# Fitting a minibinder to the surface of TsaE

The surface this binder covers is built mostly from loops and short stretches of helix, with strands along one side and a mix of hydrophobic and charged side chains. It belongs to TsaE, a tRNA threonylcarbamoyladenosine biosynthesis protein from Flavobacteriales. Every structure and binding change described here is computed, not measured in a lab.

Target sequence: MNSEPLEITYKLSELDTVSRQIINFCAHKVVLINGKMGAGKTTLIKSLVKTLGSTDNVSSPTFSLVNEYQAGTEKIFHFDFYRIKHIEEALDMGFEEYLDQNAQVYIEWPDVVLPLIPKSYSQVNIENTNSEIRKCTVINS

Starting 74-residue minibinder: SMPGVSPEDERQLRRLFRQLANARTYEEFLRIFRRMLEFMRRKEIRRPPPKKDVEDEIERYRELREEELRRRRQ

Backbone model:
């Protein structure tokens, strides 16, 4: 396993190229997407899902905490835990059952569910430089 | 060190991780974990802690949860 991080500075117009690099670098299907509000987490996930071959509309999950997308015969689960405060809320919605499917998983705001994540996961940490430029660091654990 | 986190806040997080690693019951773990999440939100800490701390957190949580589930079945 390559433990050195991948670091990319990019413009939003380059997002599809960056997504291919991220997908190729991530060793694990469970991928944490970290960044402050407005950092471009959902926008990156939209590009990742498109790059994996889905034509589904990608948006931040709302009522169910999770959206499911189809890419060929494979499923992609997109979680956003921004609104929950307690790990029990994730347990109640069946989060562990989603992880058991061994599908591609992208998780926004993952702190509340960190105890539930497999020890082998990837993460993408996004930082704003300005309105058009982002820096991301991709790490395999 | 944690990028973007003050030395004082990092010390507090380290104390909370030590408390999680030493929690003796599932309920105790959850109480400490909730305090850690509240602290991180208040300080706007948005990156995972160091890898070892996360691994220890996952391991202890699983140990205590398995013990609690077994206890409830008796």
């Amino acid at each position: 396993m390559n433990s050195e991080p991948l670091e990319i500075t990019y413009k939003l117009s380059e997002l599809d190229t960056v997504s291919r690099q991220i997908i190729n670098f991530c060793a694990h299907k469970v991928v944490l997407i970290n960044g402050k509000m407005g950092a471009g987490k959902t926008t990156l996930i939209k590009s990742l899902v498109k790059t994996l071959g889905s034509t589904d509309n990608v948006s931040s999950p709302t009522f169910s905490l999770v959206n499911e997308y189809q890419a060929g015969t494979e499923k992609i689960f997109h979680f956003d835990f921004y609104r929950i405060k307690h790990i029990e809320e994730a347990l109640d919605m069946g989060f562990e059952e989603y992880l058991d499917q061994n599908a591609q998983v992208y998780i926004e705001w993952p702190d509340v569910v960190l105890p539930l994540i497999p020890k082998s996961y990837s993460q993408v940490n996004i930082e704003n430089t300005n309105s058009e430029i982002r820096k991301c660091t991709v790490i395999n654990s | 060190s944690m990028p973007g986190v003050s030395p004082e806040d990092e010390r507090q997080l380290r104390r909370l991780f030590r408390q999680l690693a030493n929690a003796r019951t599932y309920e105790e773990f959850l109480r400490i974990f909730r305090r850690m999440l509240e602290f991180m939100r208040r300080k706007e800490i948005r990156r995972p802690p160091p890898k070892k701390d996360v691994e220890d957190e996952i391991e202890r949580y699983r140990e205590l949860r398995e013990e609690e589930l077994r206890r409830r079945r008796q």

The binder meets TsaE with helix 2, helix 3 and the loop between them. Each variant is made from the best design so far, and all substitutions are in the binder.

## 1. V54I/R65H

What does V54I/R65H do to predicted affinity? It reduces it sharply. On binder helix 3, V54 rests against target Y121, and R65 forms a salt bridge with target E96. Histidine, shorter and mostly neutral, probably cannot keep that bridge, but the variant has no reliable placement to confirm this.

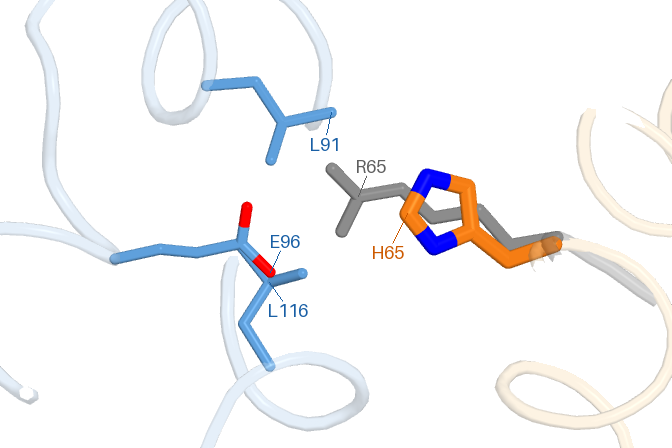
R65H overlaid on the earlier pose, with the old side chain gray, the new one orange, and target L91, E96 and L116 blue. Only one of the repeated predictions is pictured each time, with dashes for its possible hydrogen bonds; the description keeps to bonds found in a majority of the models.

## 2. R41A/P48F

Which is predicted to bind more tightly, R41A/P48F or the starting design? The starting design, by far. Alanine removes the helix 2 side chain that hydrogen-bonds to the backbone of target I84, while phenylalanine replaces a rigid loop proline beside target N34 and Q123. The new complex is too uncertain to show which matters.

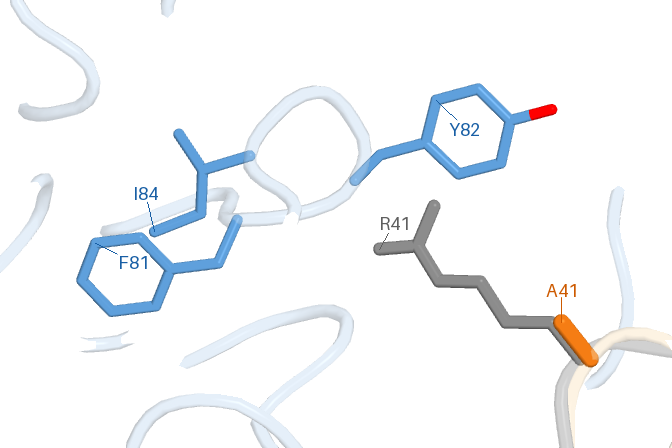
R41A overlaid on the earlier pose, near target F81, Y82 and I84.

## 3. F33I/P48A/Y61D

Does F33I/P48A/Y61D improve modelled binding? No, it declines steeply. The binder's F33 and Y61 rings originally share target P115, with Y61 also covering target I87 and L116. A charged aspartate plausibly suits that greasy patch poorly, though the substitutions come together and yield no dependable structure.

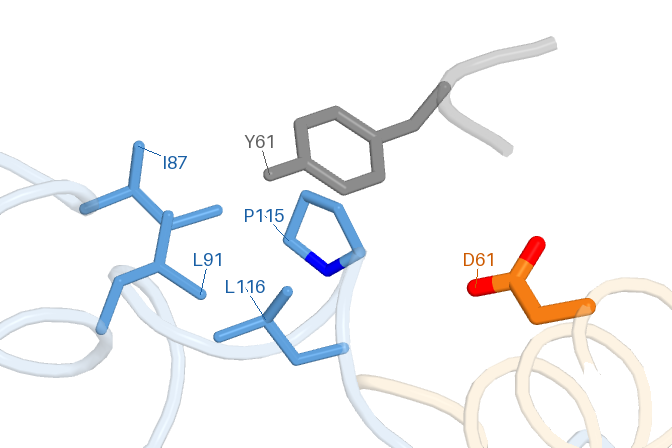
Y61D overlaid on the earlier pose, near target I87, L91, P115 and L116.

## 4. F29V/E59R

How does F29V/E59R affect expected affinity? It lowers it greatly. Binder F29 only grazes target P115, while E59 pairs with target K119. Arginine could turn that attraction into repulsion, and valine could loosen packing around helix 2, but the variant cannot be placed with any certainty.

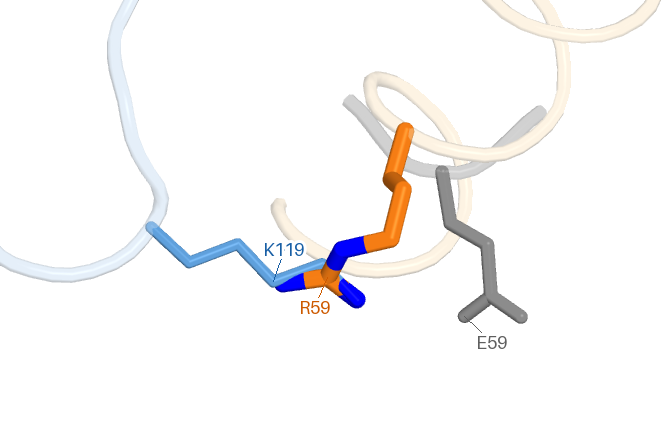
E59R overlaid on the earlier pose, near target K119.

## 5. F33I/E59D

Between F33I/E59D and the starting design, which does the prediction favor? The starting design, by a wide margin. Isoleucine removes a ring from target V112 and P115, and aspartate shortens the reach toward target K119. With the resulting arrangement unclear, either loss could contribute.

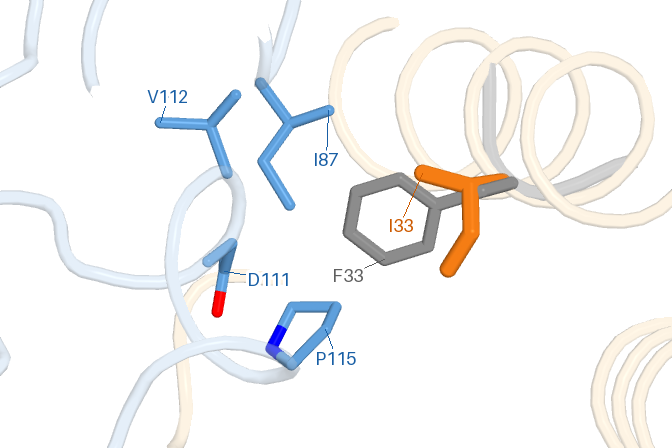
F33I overlaid on the earlier pose, near target I87, D111, V112 and P115.

## 6. R46Y

Is R46Y predicted to bind better? Yes, and it becomes the best design so far. In the binder's loop, arginine contacts only target K36, whereas tyrosine lies against G35, K36 and W109. The likely benefit is a broad ring replacing a positive charge beside a lysine. Elsewhere, binder Y26 gains a hydrogen bond to target E88, while R41 loses its bond to target I84.

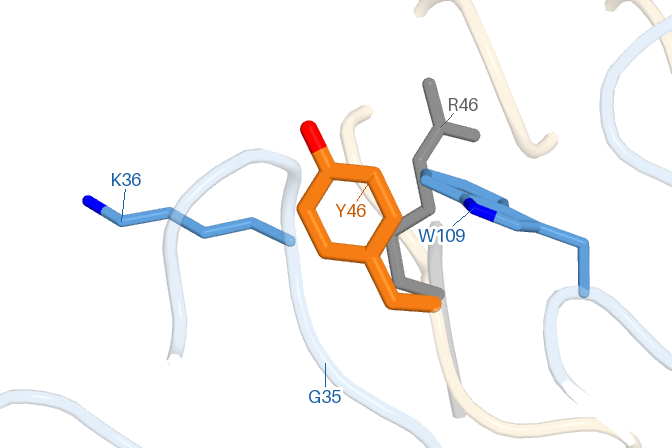
R46Y with target G35, K36 and W109.

## 7. R34Q/E57F

What happens to computed affinity with R34Q/E57F? It rises, and both substitutions carry forward. On helix 2, R34 sits near the like charge of target K85. Neutral glutamine still hydrogen-bonds to target H86 and adds a bond to the K85 backbone. Binder position 57 makes no lasting contact before or after, so Q34 is the likelier contributor, though it is not tested alone.

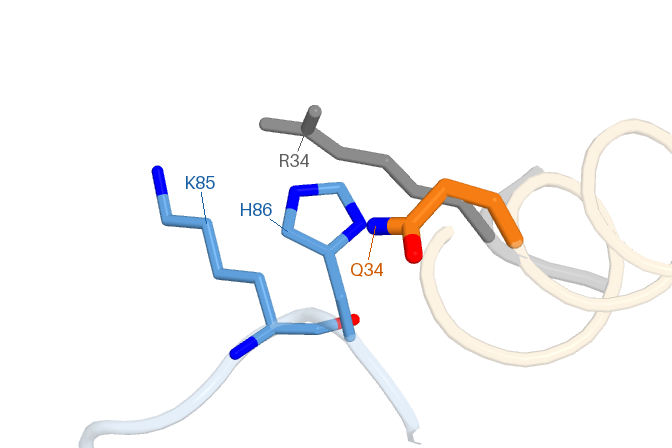
R34Q with target K85 and H86.

## 8. E59D

Which has tighter predicted binding, E59D or the best design so far? Neither; they look equivalent, so E59 stays. By now this helix 3 glutamate has no stable partner, and aspartate merely brushes target K119. That hints that F33I is the trouble in design 5, although the background differs.

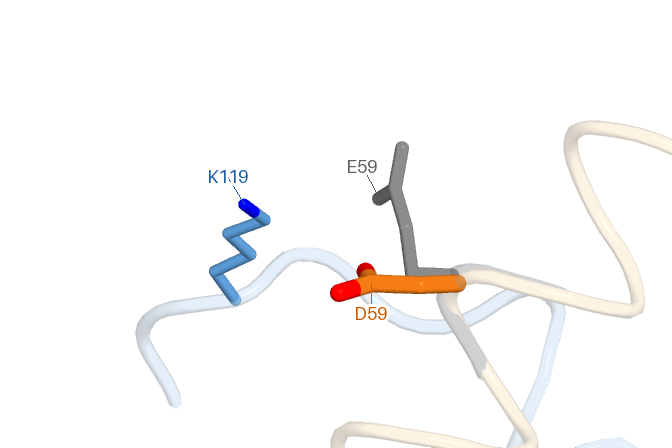
E59D with target K119.

## 9. L30W/R41M/Y61L

Does L30W/R41M/Y61L strengthen modelled binding? No, it weakens it greatly. Leucine at binder position 61 keeps target P115 but loses I87 and L116. Binder M41 trades a backbone hydrogen bond with target Y82 for contact with W109. Binder W30 settles against target H86 and I87, while Q34 loses its bond to H86. Any of these shifts could be costly.

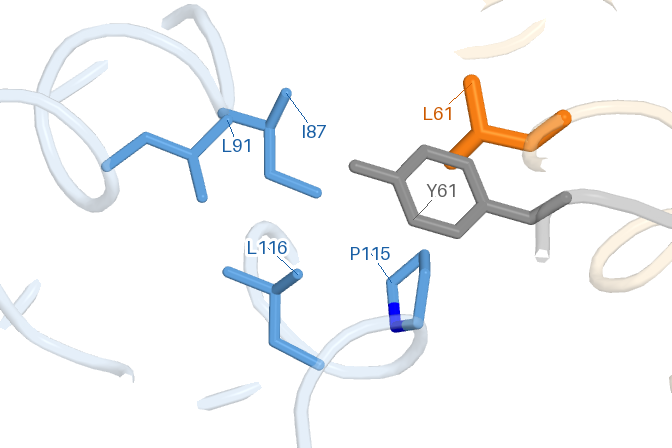
Y61L with target I87, L91, P115 and L116.

## 10. I58Y

What does I58Y do to predicted affinity? It reduces it. Both side chains reach from helix 3 to target L114 and P115, so the contacts do not explain the drop.

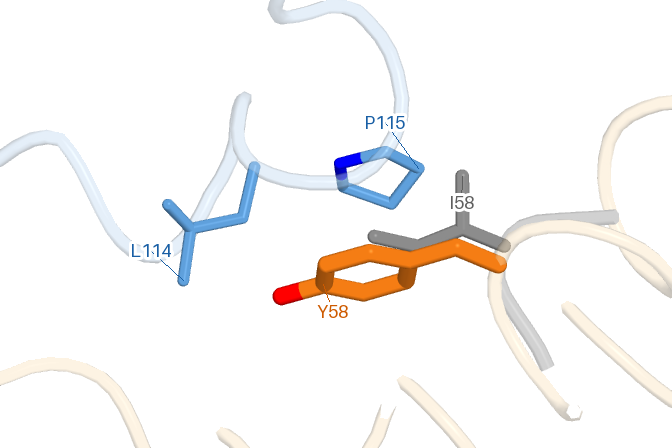
I58Y with target L114 and P115.

## 11. R47G/F57M/I58K

Which is expected to bind more tightly, R47G/F57M/I58K or the best design so far? The variant, which takes over that role. On helix 3, flexible M57 reaches target L114 and P115, where phenylalanine has no steady hold. Binder K58 stays against P115 and hydrogen-bonds to the backbone of target I117 and P118. These gains may outweigh the loop's lost salt bridge from R47 to target E127, but no substitution earns sole credit.

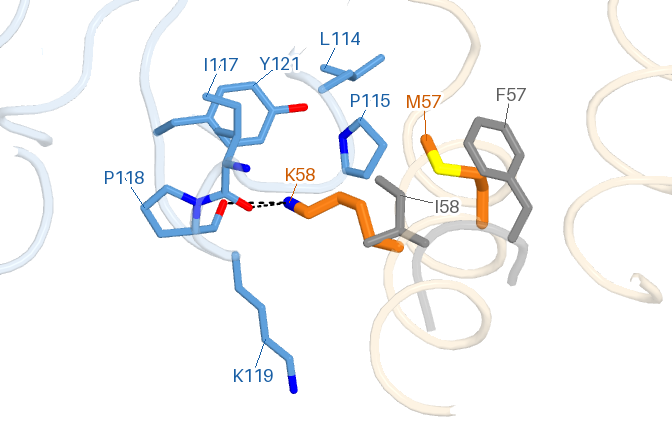
I58K and F57M with target L114, P115, I117 and P118.

## 12. Q34E/P48Y/Y61F

Does Q34E/P48Y/Y61F improve computed binding? No, it is on a par and is not kept. Binder E34 loses the backbone bond to target K85, while Y48 gains a hydrogen bond to target D111, possibly an even trade. Binder F61 keeps all of tyrosine's partners, suggesting that the ring matters more than its hydroxyl.

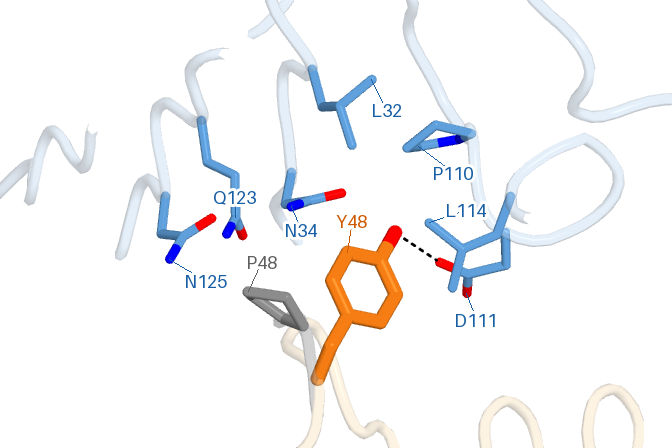
P48Y with target residues including D111, L114, Q123 and N125.

## 13. V54F

How does V54F change expected affinity? Hardly at all, so V54 stays. This helix 3 valine touches target L114, and phenylalanine extends to I117 and Y121 as well. Other contacts shift too, with binder M40 leaving target D111, and the wider coverage brings no evident gain.

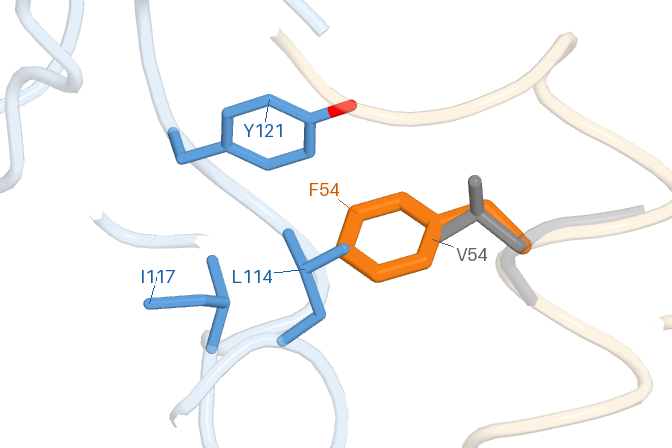
V54F with target L114, I117 and Y121.

## 14. K51R/K58R

Which does the prediction prefer, K51R/K58R or the best design so far? Neither, and the lysines remain. Binder R51 still meets target S141, while R58 keeps target P115 and the I117 backbone bond, though not the bond to P118. Either long, positive side chain seems to serve at these helix 3 sites.

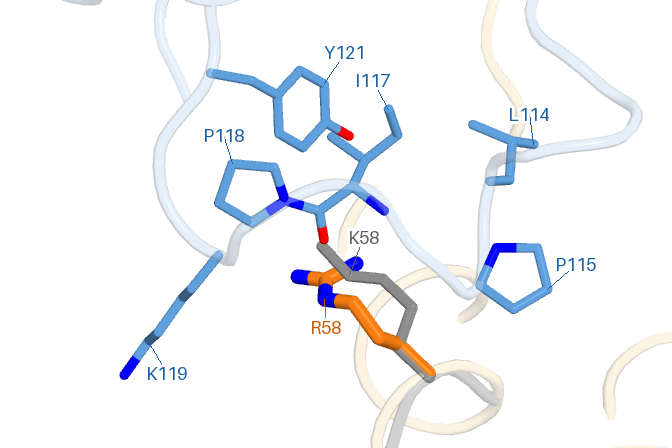
K58R with target P115, I117, P118 and K119.

## 15. F33I/L37I/R65L

Is modelled binding better with F33I/L37I/R65L? No, it is far worse. On helix 2, I33 loses target V112, while I37 preserves leucine's contacts with target D111 and V112. Binder L65 cannot form the salt bridge to target E96. The missing ring and charge are the likeliest causes, though their effects cannot be separated.

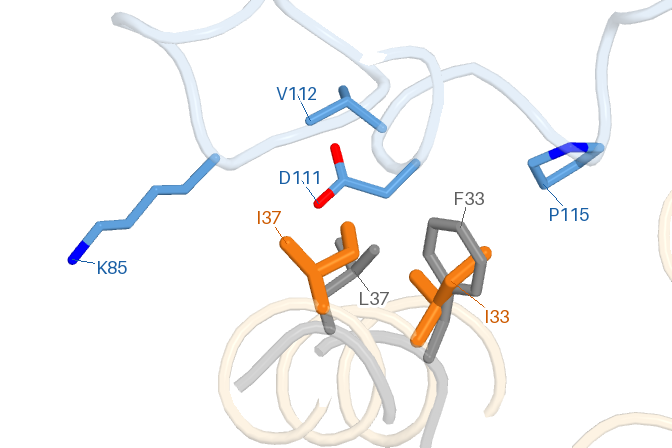
L37I and F33I with target K85, D111, V112 and P115.

## 16. L37G/K51S/K58N

What does L37G/K51S/K58N do to predicted affinity? It lowers it. Glycine gives up target D111 and V112 and may destabilize helix 2, while serine loses target S141. The shorter binder N58 bonds to the backbone of target L114 instead of I117 and P118. Lost reach is a plausible common thread.

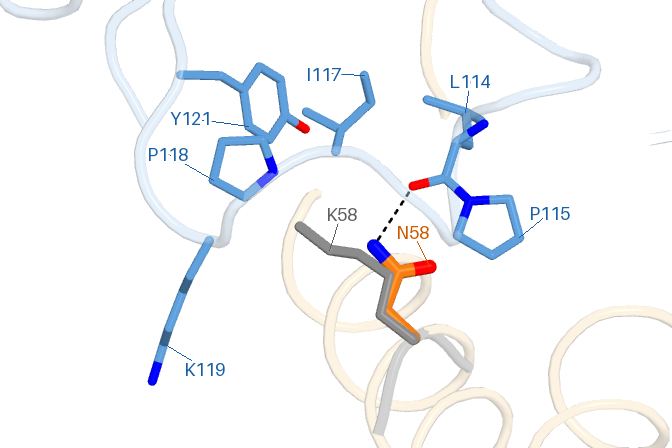
K58N with target L114, P115, I117 and P118.

## What TsaE wants from a binder

Design 11 is the best overall, with far better predicted binding than the start, from which it differs by R34Q/R46Y/R47G/E57M/I58K.

Its sequence: SMPGVSPEDERQLRRLFRQLANARTYEEFLRIFQRMLEFMRRKEIYGPPPKKDVEDMKERYRELREEELRRRRQ

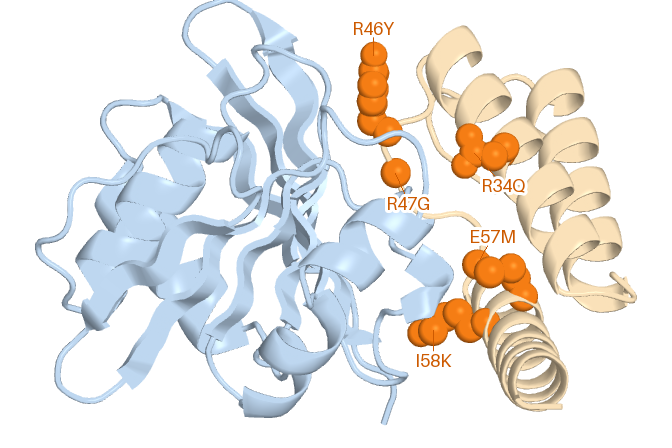
The final complex, with the target pale blue, the binder pale orange and side chains that differ from the start as orange spheres.

The predictions favor hydrophobic cover around target P115 and its neighbors V112, L114 and L116. The binder supplies it with aromatic rings at 33 and 61, supported by L37, V54 and M57. Tyrosine at binder position 46, against target G35, K36 and W109, is the only gain traced to a single substitution.

Around that core, the favored designs put neutral Q34 beside target K85, a long hydrogen-bond donor at 58 near the target's I117 backbone, and R65 opposite target E96.

The predictions argue against tyrosine at binder position 58. They also disfavor variants that lose the ring at 33 or 61, the side chain at 37 or the charge at 65, though that evidence comes only from combined substitutions.